The starting design is an 87-residue minibinder that lies along an exposed strand edge of the THUMP domain of the tRNA sulfurtransferase from Pseudomonas fluorescens. Every structure and binding outcome here comes from prediction, not measurement.

Target: KEMGERLTCMPGIAHFLQIDEYPLGDFDDITEKCKQHYGDALAGKIFSVRCKRAGKHAFSSMDVEKYVGSKLRRECGAAGIDLKQPEIEVRIEVRDKRLFVIHSQ

Starting design: QRRLLEEGHTPILLVTMRPDDPNGMRFAISLEPDGSVRVNAFQRGRLVREGVPEEEVARDPVIRPYAPIVLEVIRLMREDRAERLRQ

Modelled complex:
Amino acid sequence: KEMGERLTCMPGIAHFLQIDEYPLGDFDDITEKCKQHYGDALAGKIFSVRCKRAGKHAFSSMDVEKYVGSKLRRECGAAGIDLKQPEIEVRIEVRDKRLFVIHSQ
Amino acid sequence: QRRLLEEGHTPILLVTMRPDDPNGMRFAISLEPDGSVRVNAFQRGRLVREGVPEEEVARDPVIRPYAPIVLEVIRLMREDRAERLRQ
């Protein structure tokens, strides 16, 4: 909003993202956090889940994306999933024991 | 829904420096509910500083070259929070 406009004017910054950080939970917890940030927006929309992962985990980024995408599609009334040209990209990062959910812009 | 996000999380601003930045820096700047600040610094995607407080920004060898930018972002984050609280 107003802060975003002022940040855009700062020399040296290419871009910025508003994010929320949580302790990393299981895939159901990740899904719940994504619903809190994206749930209302997903209704009737084509979307994708993009998970960036850093650190050592018993799962891959694709494991997260498939599980969370499937649950969000069903539980939020989304129209479907499209990895090429989604209307909404649900972006998360899993870093070590932390989960970051990137705000939709 | 916004109240749940604010109550159950730590708001962070992830700031990416321009592509020509010689160090490839990104900063994750957290403004805690108590007003304190934590700065995480990433160099070319790798976490190189974690939990640096505001008062160390101008002294930390990795972050110091960016202190004017980082400190200004912190100021903007505080102004934004103050404005939200007045509403």

Binder I12, L14, T16 and R18 make backbone hydrogen bonds along the target from I19 back to G12, extending its sheet. Binder helix 3 lays I69, V73, L76 and M77 over a hydrophobic patch formed by target M3, L7, M10 and I13. At the edges, binder H9 meets target D20 and Y22, while binder R38 and E79 form salt bridges with target E21 and R6, respectively.

## Step 1: M17F and I69T

Once M17F in strand 1 and I69T in helix 3 are made, predicted binding is about the same, and the start remains the incumbent. Phenylalanine rests on target G12 as methionine did, and threonine keeps isoleucine's contacts with target M10 and I13. Both may be tolerated, or their effects may cancel.

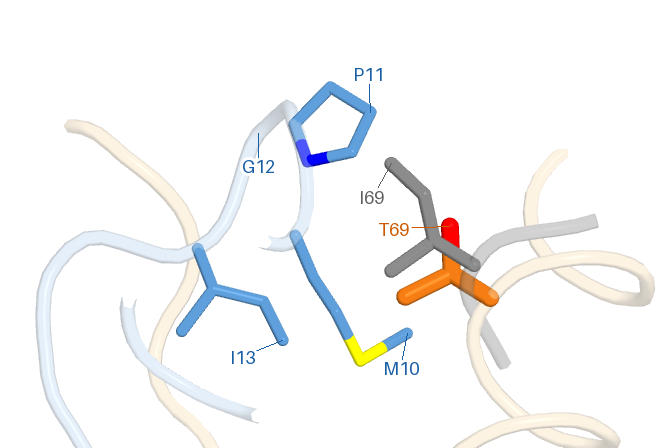
I69T beside target M10 and I13, with the old side chain gray, the new one orange and target residues blue. In every panel, a dashed line is a polar contact in that particular model; some don't hold up in repeat predictions, and the text doesn't count them.

## Step 2: I69L

Next to the incumbent, the I69L variant is predicted to bind far better, and it takes over. Isoleucine touched target M10 and I13, whereas leucine here touches only I13, and binder R18 picks up target A14. These contacts hardly explain so large a gain. Leucine's greater preference for helices may help seat helix 3.

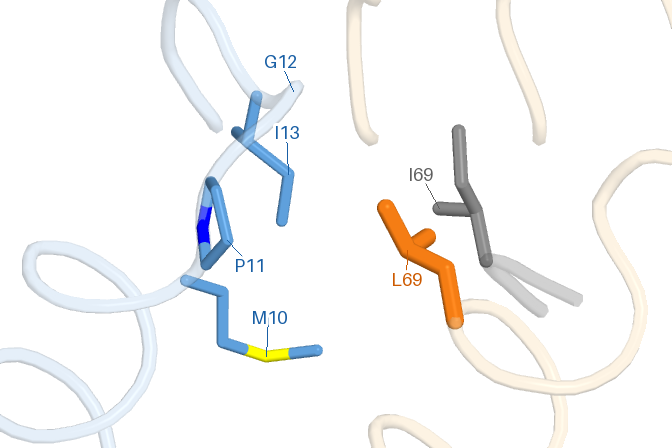
I69L against the target loop from M10 to I13.

## Step 3: L76W

The L76W swap in helix 3 compromises predicted affinity and is dropped. Tryptophan keeps leucine's contacts with target R6 and L7 and adds M3, but binder V73 loses target L7, and the bridge from binder R38 to target E21 breaks. The indole is probably too bulky to let its neighbours settle.

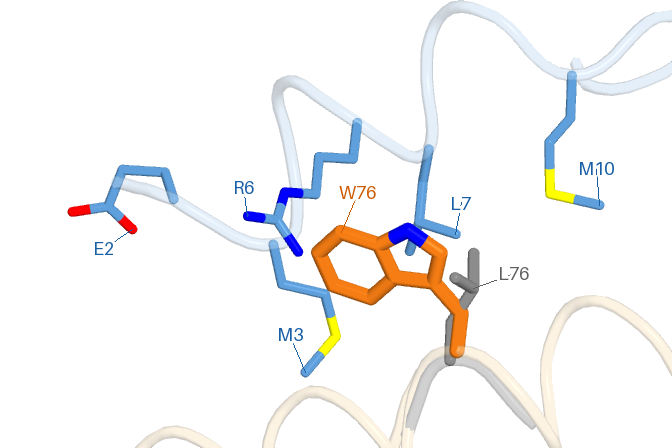
L76W among target M3, R6, L7 and M10.

## Step 4: T10E

For T10E, the computed change in binding is a decrease, so threonine stays. At the start of strand 1, it pairs through its backbone with target E21. Glutamate loses that bond and only grazes target I19 and D20, while binder H9 lets go of D20. Repulsion from this acidic stretch may contribute, as may losing a good strand-forming residue.

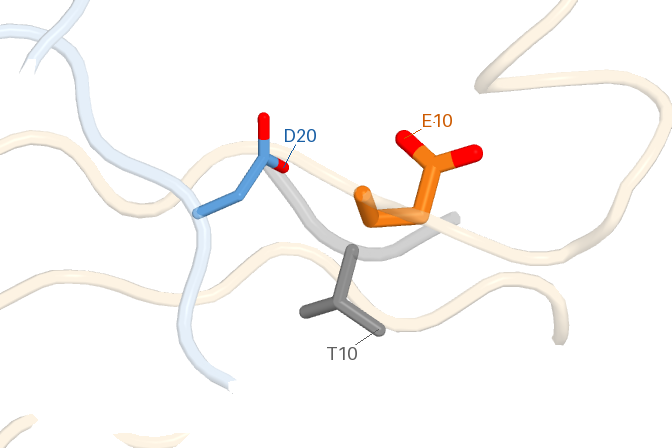
T10E near target D20, with the old binder overlaid on the new pose.

## Step 5: T16M and E79Y

Once T16M in strand 1 and E79Y in helix 3 are made, the modelled interaction weakens, and neither is kept. Methionine retains the backbone bonds to target A14 and H15 and adds packing against F16. Tyrosine gives up the salt bridge to target R6 and merely brushes K1. That lost charge pair is a plausible cause, but the two swaps cannot be separated.

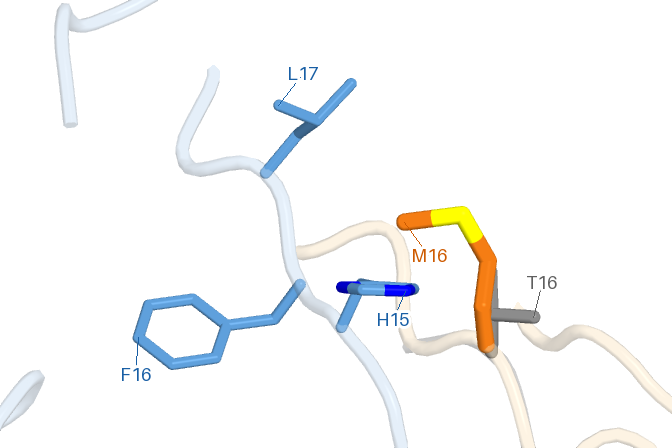
T16M alongside target H15, F16 and L17.

## Step 6: I12W

Compared with the incumbent, the I12W variant is predicted to bind worse and is set aside. This strand position still bonds to the backbone of target I19 and lies against I19 and F100. However, it loses target E21, as does binder R38. The large ring seems to fit this spot less well than compact isoleucine.

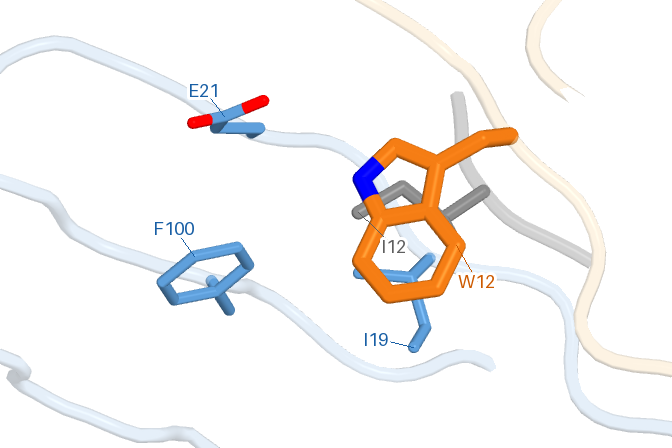
I12W with target I19, E21 and F100.

## Step 7: E7A

The E7A swap in helix 1 sharply reduces predicted affinity and is discarded. In the incumbent's model, the glutamate forms a salt bridge with target K33. Alanine finds no lasting partner, the binder shifts, and its H9 leaves target D20 and Y22. The glutamate may therefore help orient this end of the binder.

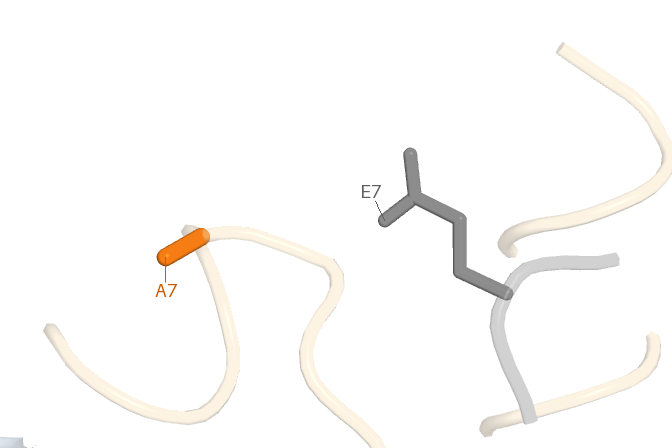
E7A, with the old binder overlaid on the new pose and no target residue near enough to draw.

## Step 8: G8D and D80E

For G8D and D80E together, computed binding rises slightly, giving a new incumbent. In the loop before strand 1, aspartate skims target E21, Y22 and P23 much as glycine did. In helix 3, glutamate keeps the contact with target M3 without the old aspartate's closeness to target E2. Eased repulsion could account for the small gain, though neither swap can be credited alone.

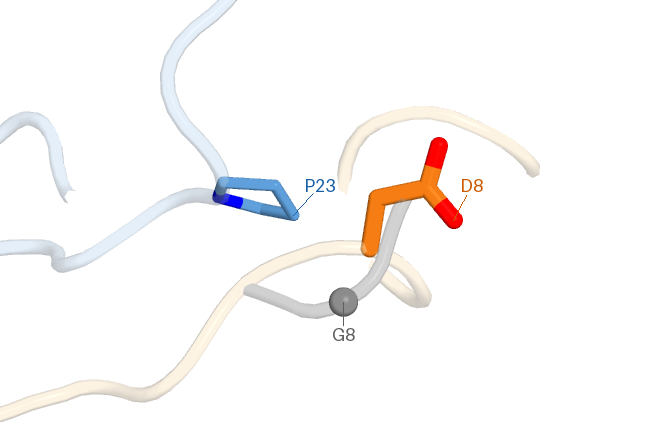
G8D next to target P23.

## Step 9: M17L

With M17L made, the predicted interaction is essentially preserved, and the incumbent stands. At the end of strand 1, leucine leans on target I13 where methionine leaned on G12. Together with the phenylalanine in step 1, this suggests a position that accepts several hydrophobic side chains.

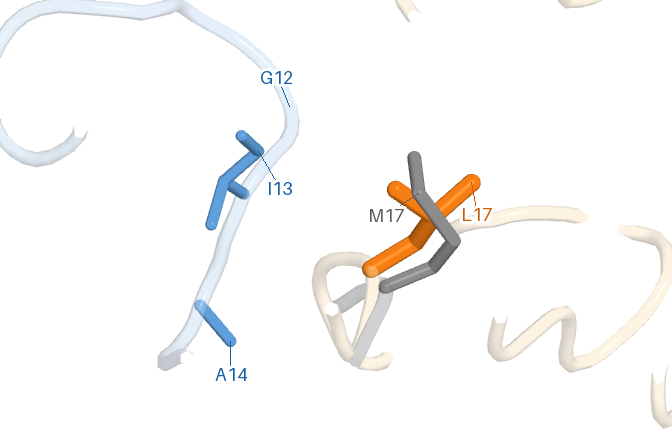
M17L beside target G12, I13 and A14.

## Step 10: H9V

The H9V variant is predicted to bind better than the incumbent and replaces it. Valine gives up histidine's hydrogen bond to target D20 but still sits against D20 and Y22. No new contact explains the gain. Perhaps a compact, beta-branched residue steadies the loop as it enters the strand.

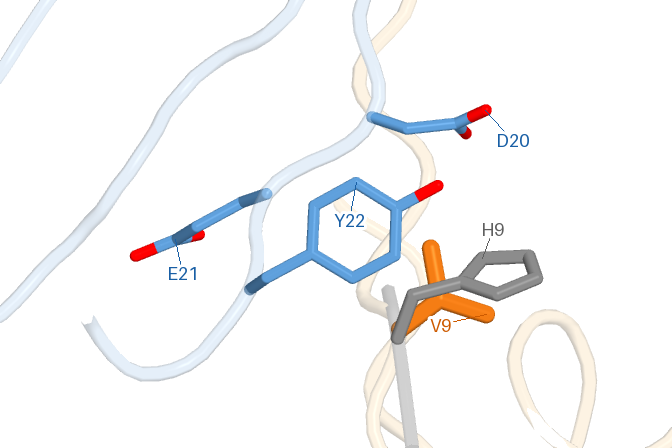
H9V facing target D20, E21 and Y22.

## Step 11: D8Y

The D8Y swap severely compromises predicted affinity, so aspartate stays. It rests on target P23 in the incumbent, whereas tyrosine finds no stable contact. Binder V9 also loses target D20 and Y22, and binder T10 loses its backbone bond to target E21. Since both glycine and aspartate are accommodated, the ring may be too large for this loop.

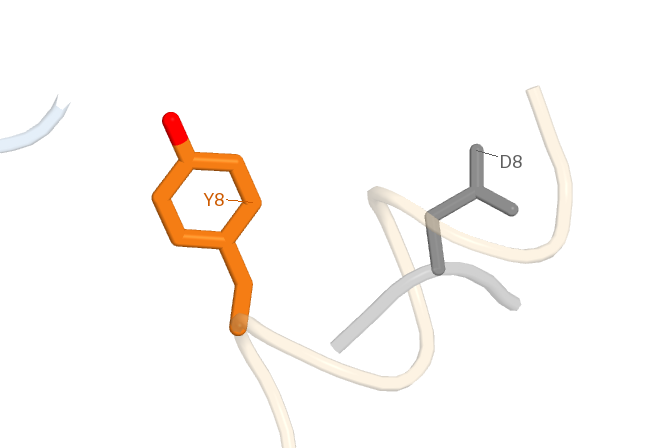
D8Y, with the old binder superposed on the new pose and no target residue within drawing range.

## Step 12: T10V and L69T

For T10V with L69T, computed binding falls steeply, and both are dropped. Valine loses the backbone bond to target E21, and binder D8 and V9 lose their contacts too. At binder position 69, leucine by now touches both target M10 and I13, while threonine reaches only I13. Either swap could be costly: one removes the leucine favored in step 2, and the other a hydroxyl that may help organize the strand's entrance.

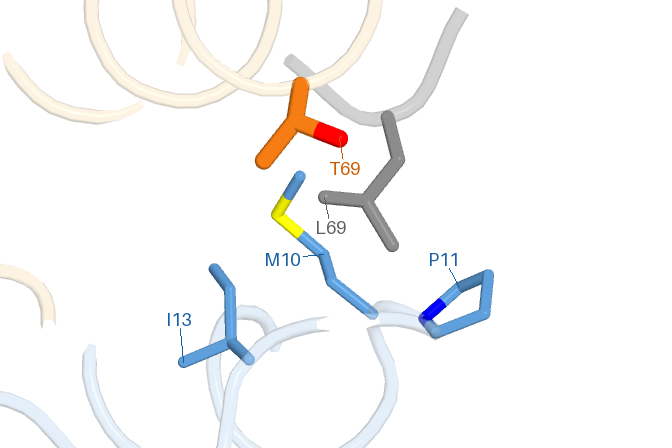
L69T near target M10, P11 and I13.

## Step 13: V9H and P11K

Once V9H and P11K are made, modelled binding is about level with the incumbent, which stays. Histidine recovers its hydrogen bond to target D20. In strand 1, where proline made only glancing contact, lysine hydrogen-bonds to target Q18 and forms a salt bridge with D20. Because V9H reverses an earlier gain, these contacts may be compensating in this pairing.

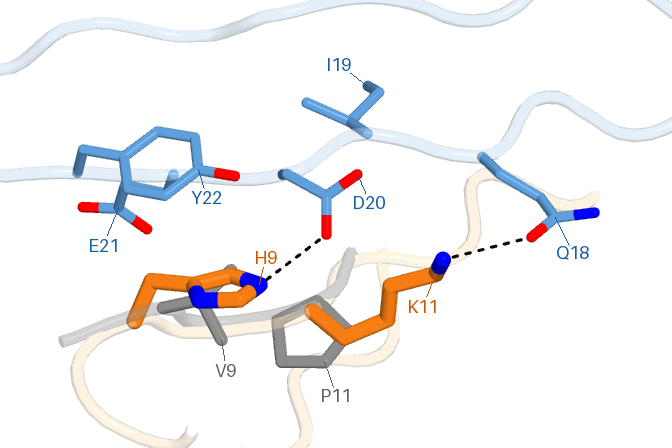
V9H and P11K along the target strand from Q18 to Y22.

## Step 14: V9Y

Next to the incumbent, the V9Y variant is predicted to bind far worse and is rejected. Tyrosine leaves valine's place on target D20 and Y22 and only brushes K1, M3 and Q18. The binder moves, and its T10 unpairs from target E21. A site that takes valine or histidine apparently cannot accommodate the longer aromatic.

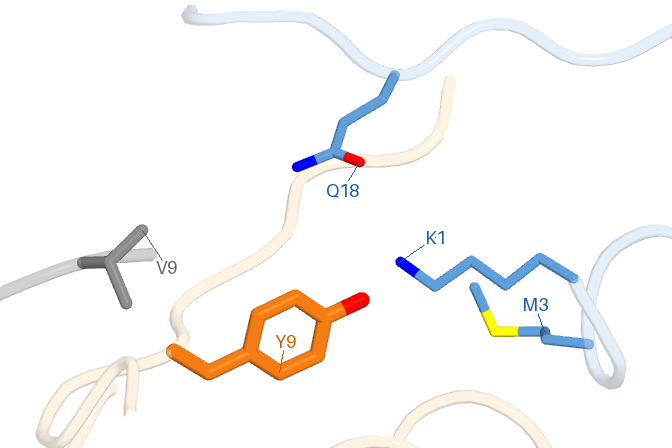
V9Y with target K1, M3 and Q18, the old binder overlaid on the new pose.

## Step 15: P11K

The P11K swap alone lowers predicted affinity, so proline stays. Lysine touches target Q18 but makes neither the hydrogen bond nor the salt bridge of step 13. The binder shifts, and its D8 and V9 lose their contacts. Any benefit from lysine seems to depend on histidine at binder position 9, and beside valine, proline's rigidity may matter more.

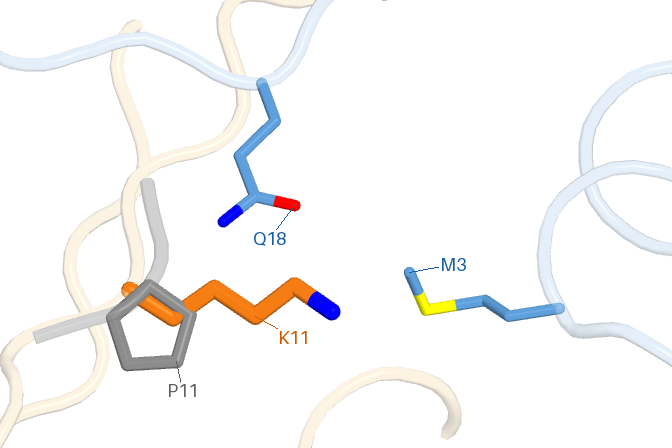
P11K with target M3 and Q18, the old binder superposed on the new pose.

## The resulting design

The best design is the incumbent from step 10. It carries G8D, H9V, I69L and D80E, has a confidently modelled interface, and is predicted to bind far better than the start.

Final design: QRRLLEEDVTPILLVTMRPDDPNGMRFAISLEPDGSVRVNAFQRGRLVREGVPEEEVARDPVIRPYAPLVLEVIRLMREERAERLRQ

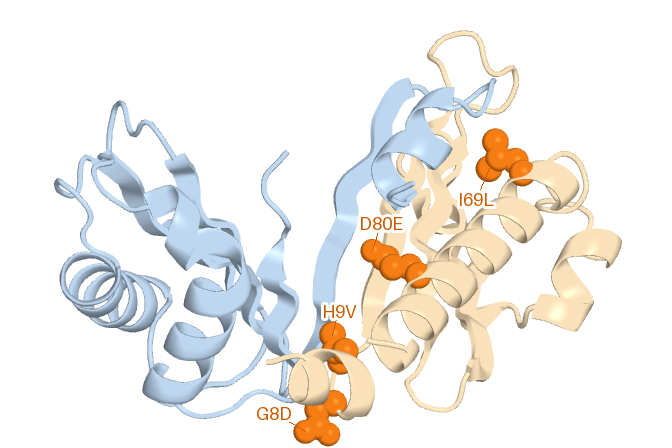
The whole final complex, with the target pale blue, the binder pale orange and side chains that differ from the start as orange spheres.

## What this target wants

The predictions favor a binder whose backbone, from T10 to R18, pairs with the target from E21 back to G12, backed by a helix covering target M3, L7, M10 and I13. Medium-sized aliphatic side chains suit this interface: leucine at binder position 69 brings the largest gain, while tryptophan at 12 or 76 is a setback. Binder position 17 appears more forgiving.

Near target D20 to P23, the models prefer a small residue at binder position 8, valine at 9, threonine at 10 and, in that setting, proline at 11. They strongly disfavor tyrosine at 8 or 9. They also favor keeping binder E7, and possibly the salt bridges from binder R38 and E79. Above all, they argue against disturbing the loop that leads into the strand, which loses contacts in every large predicted drop.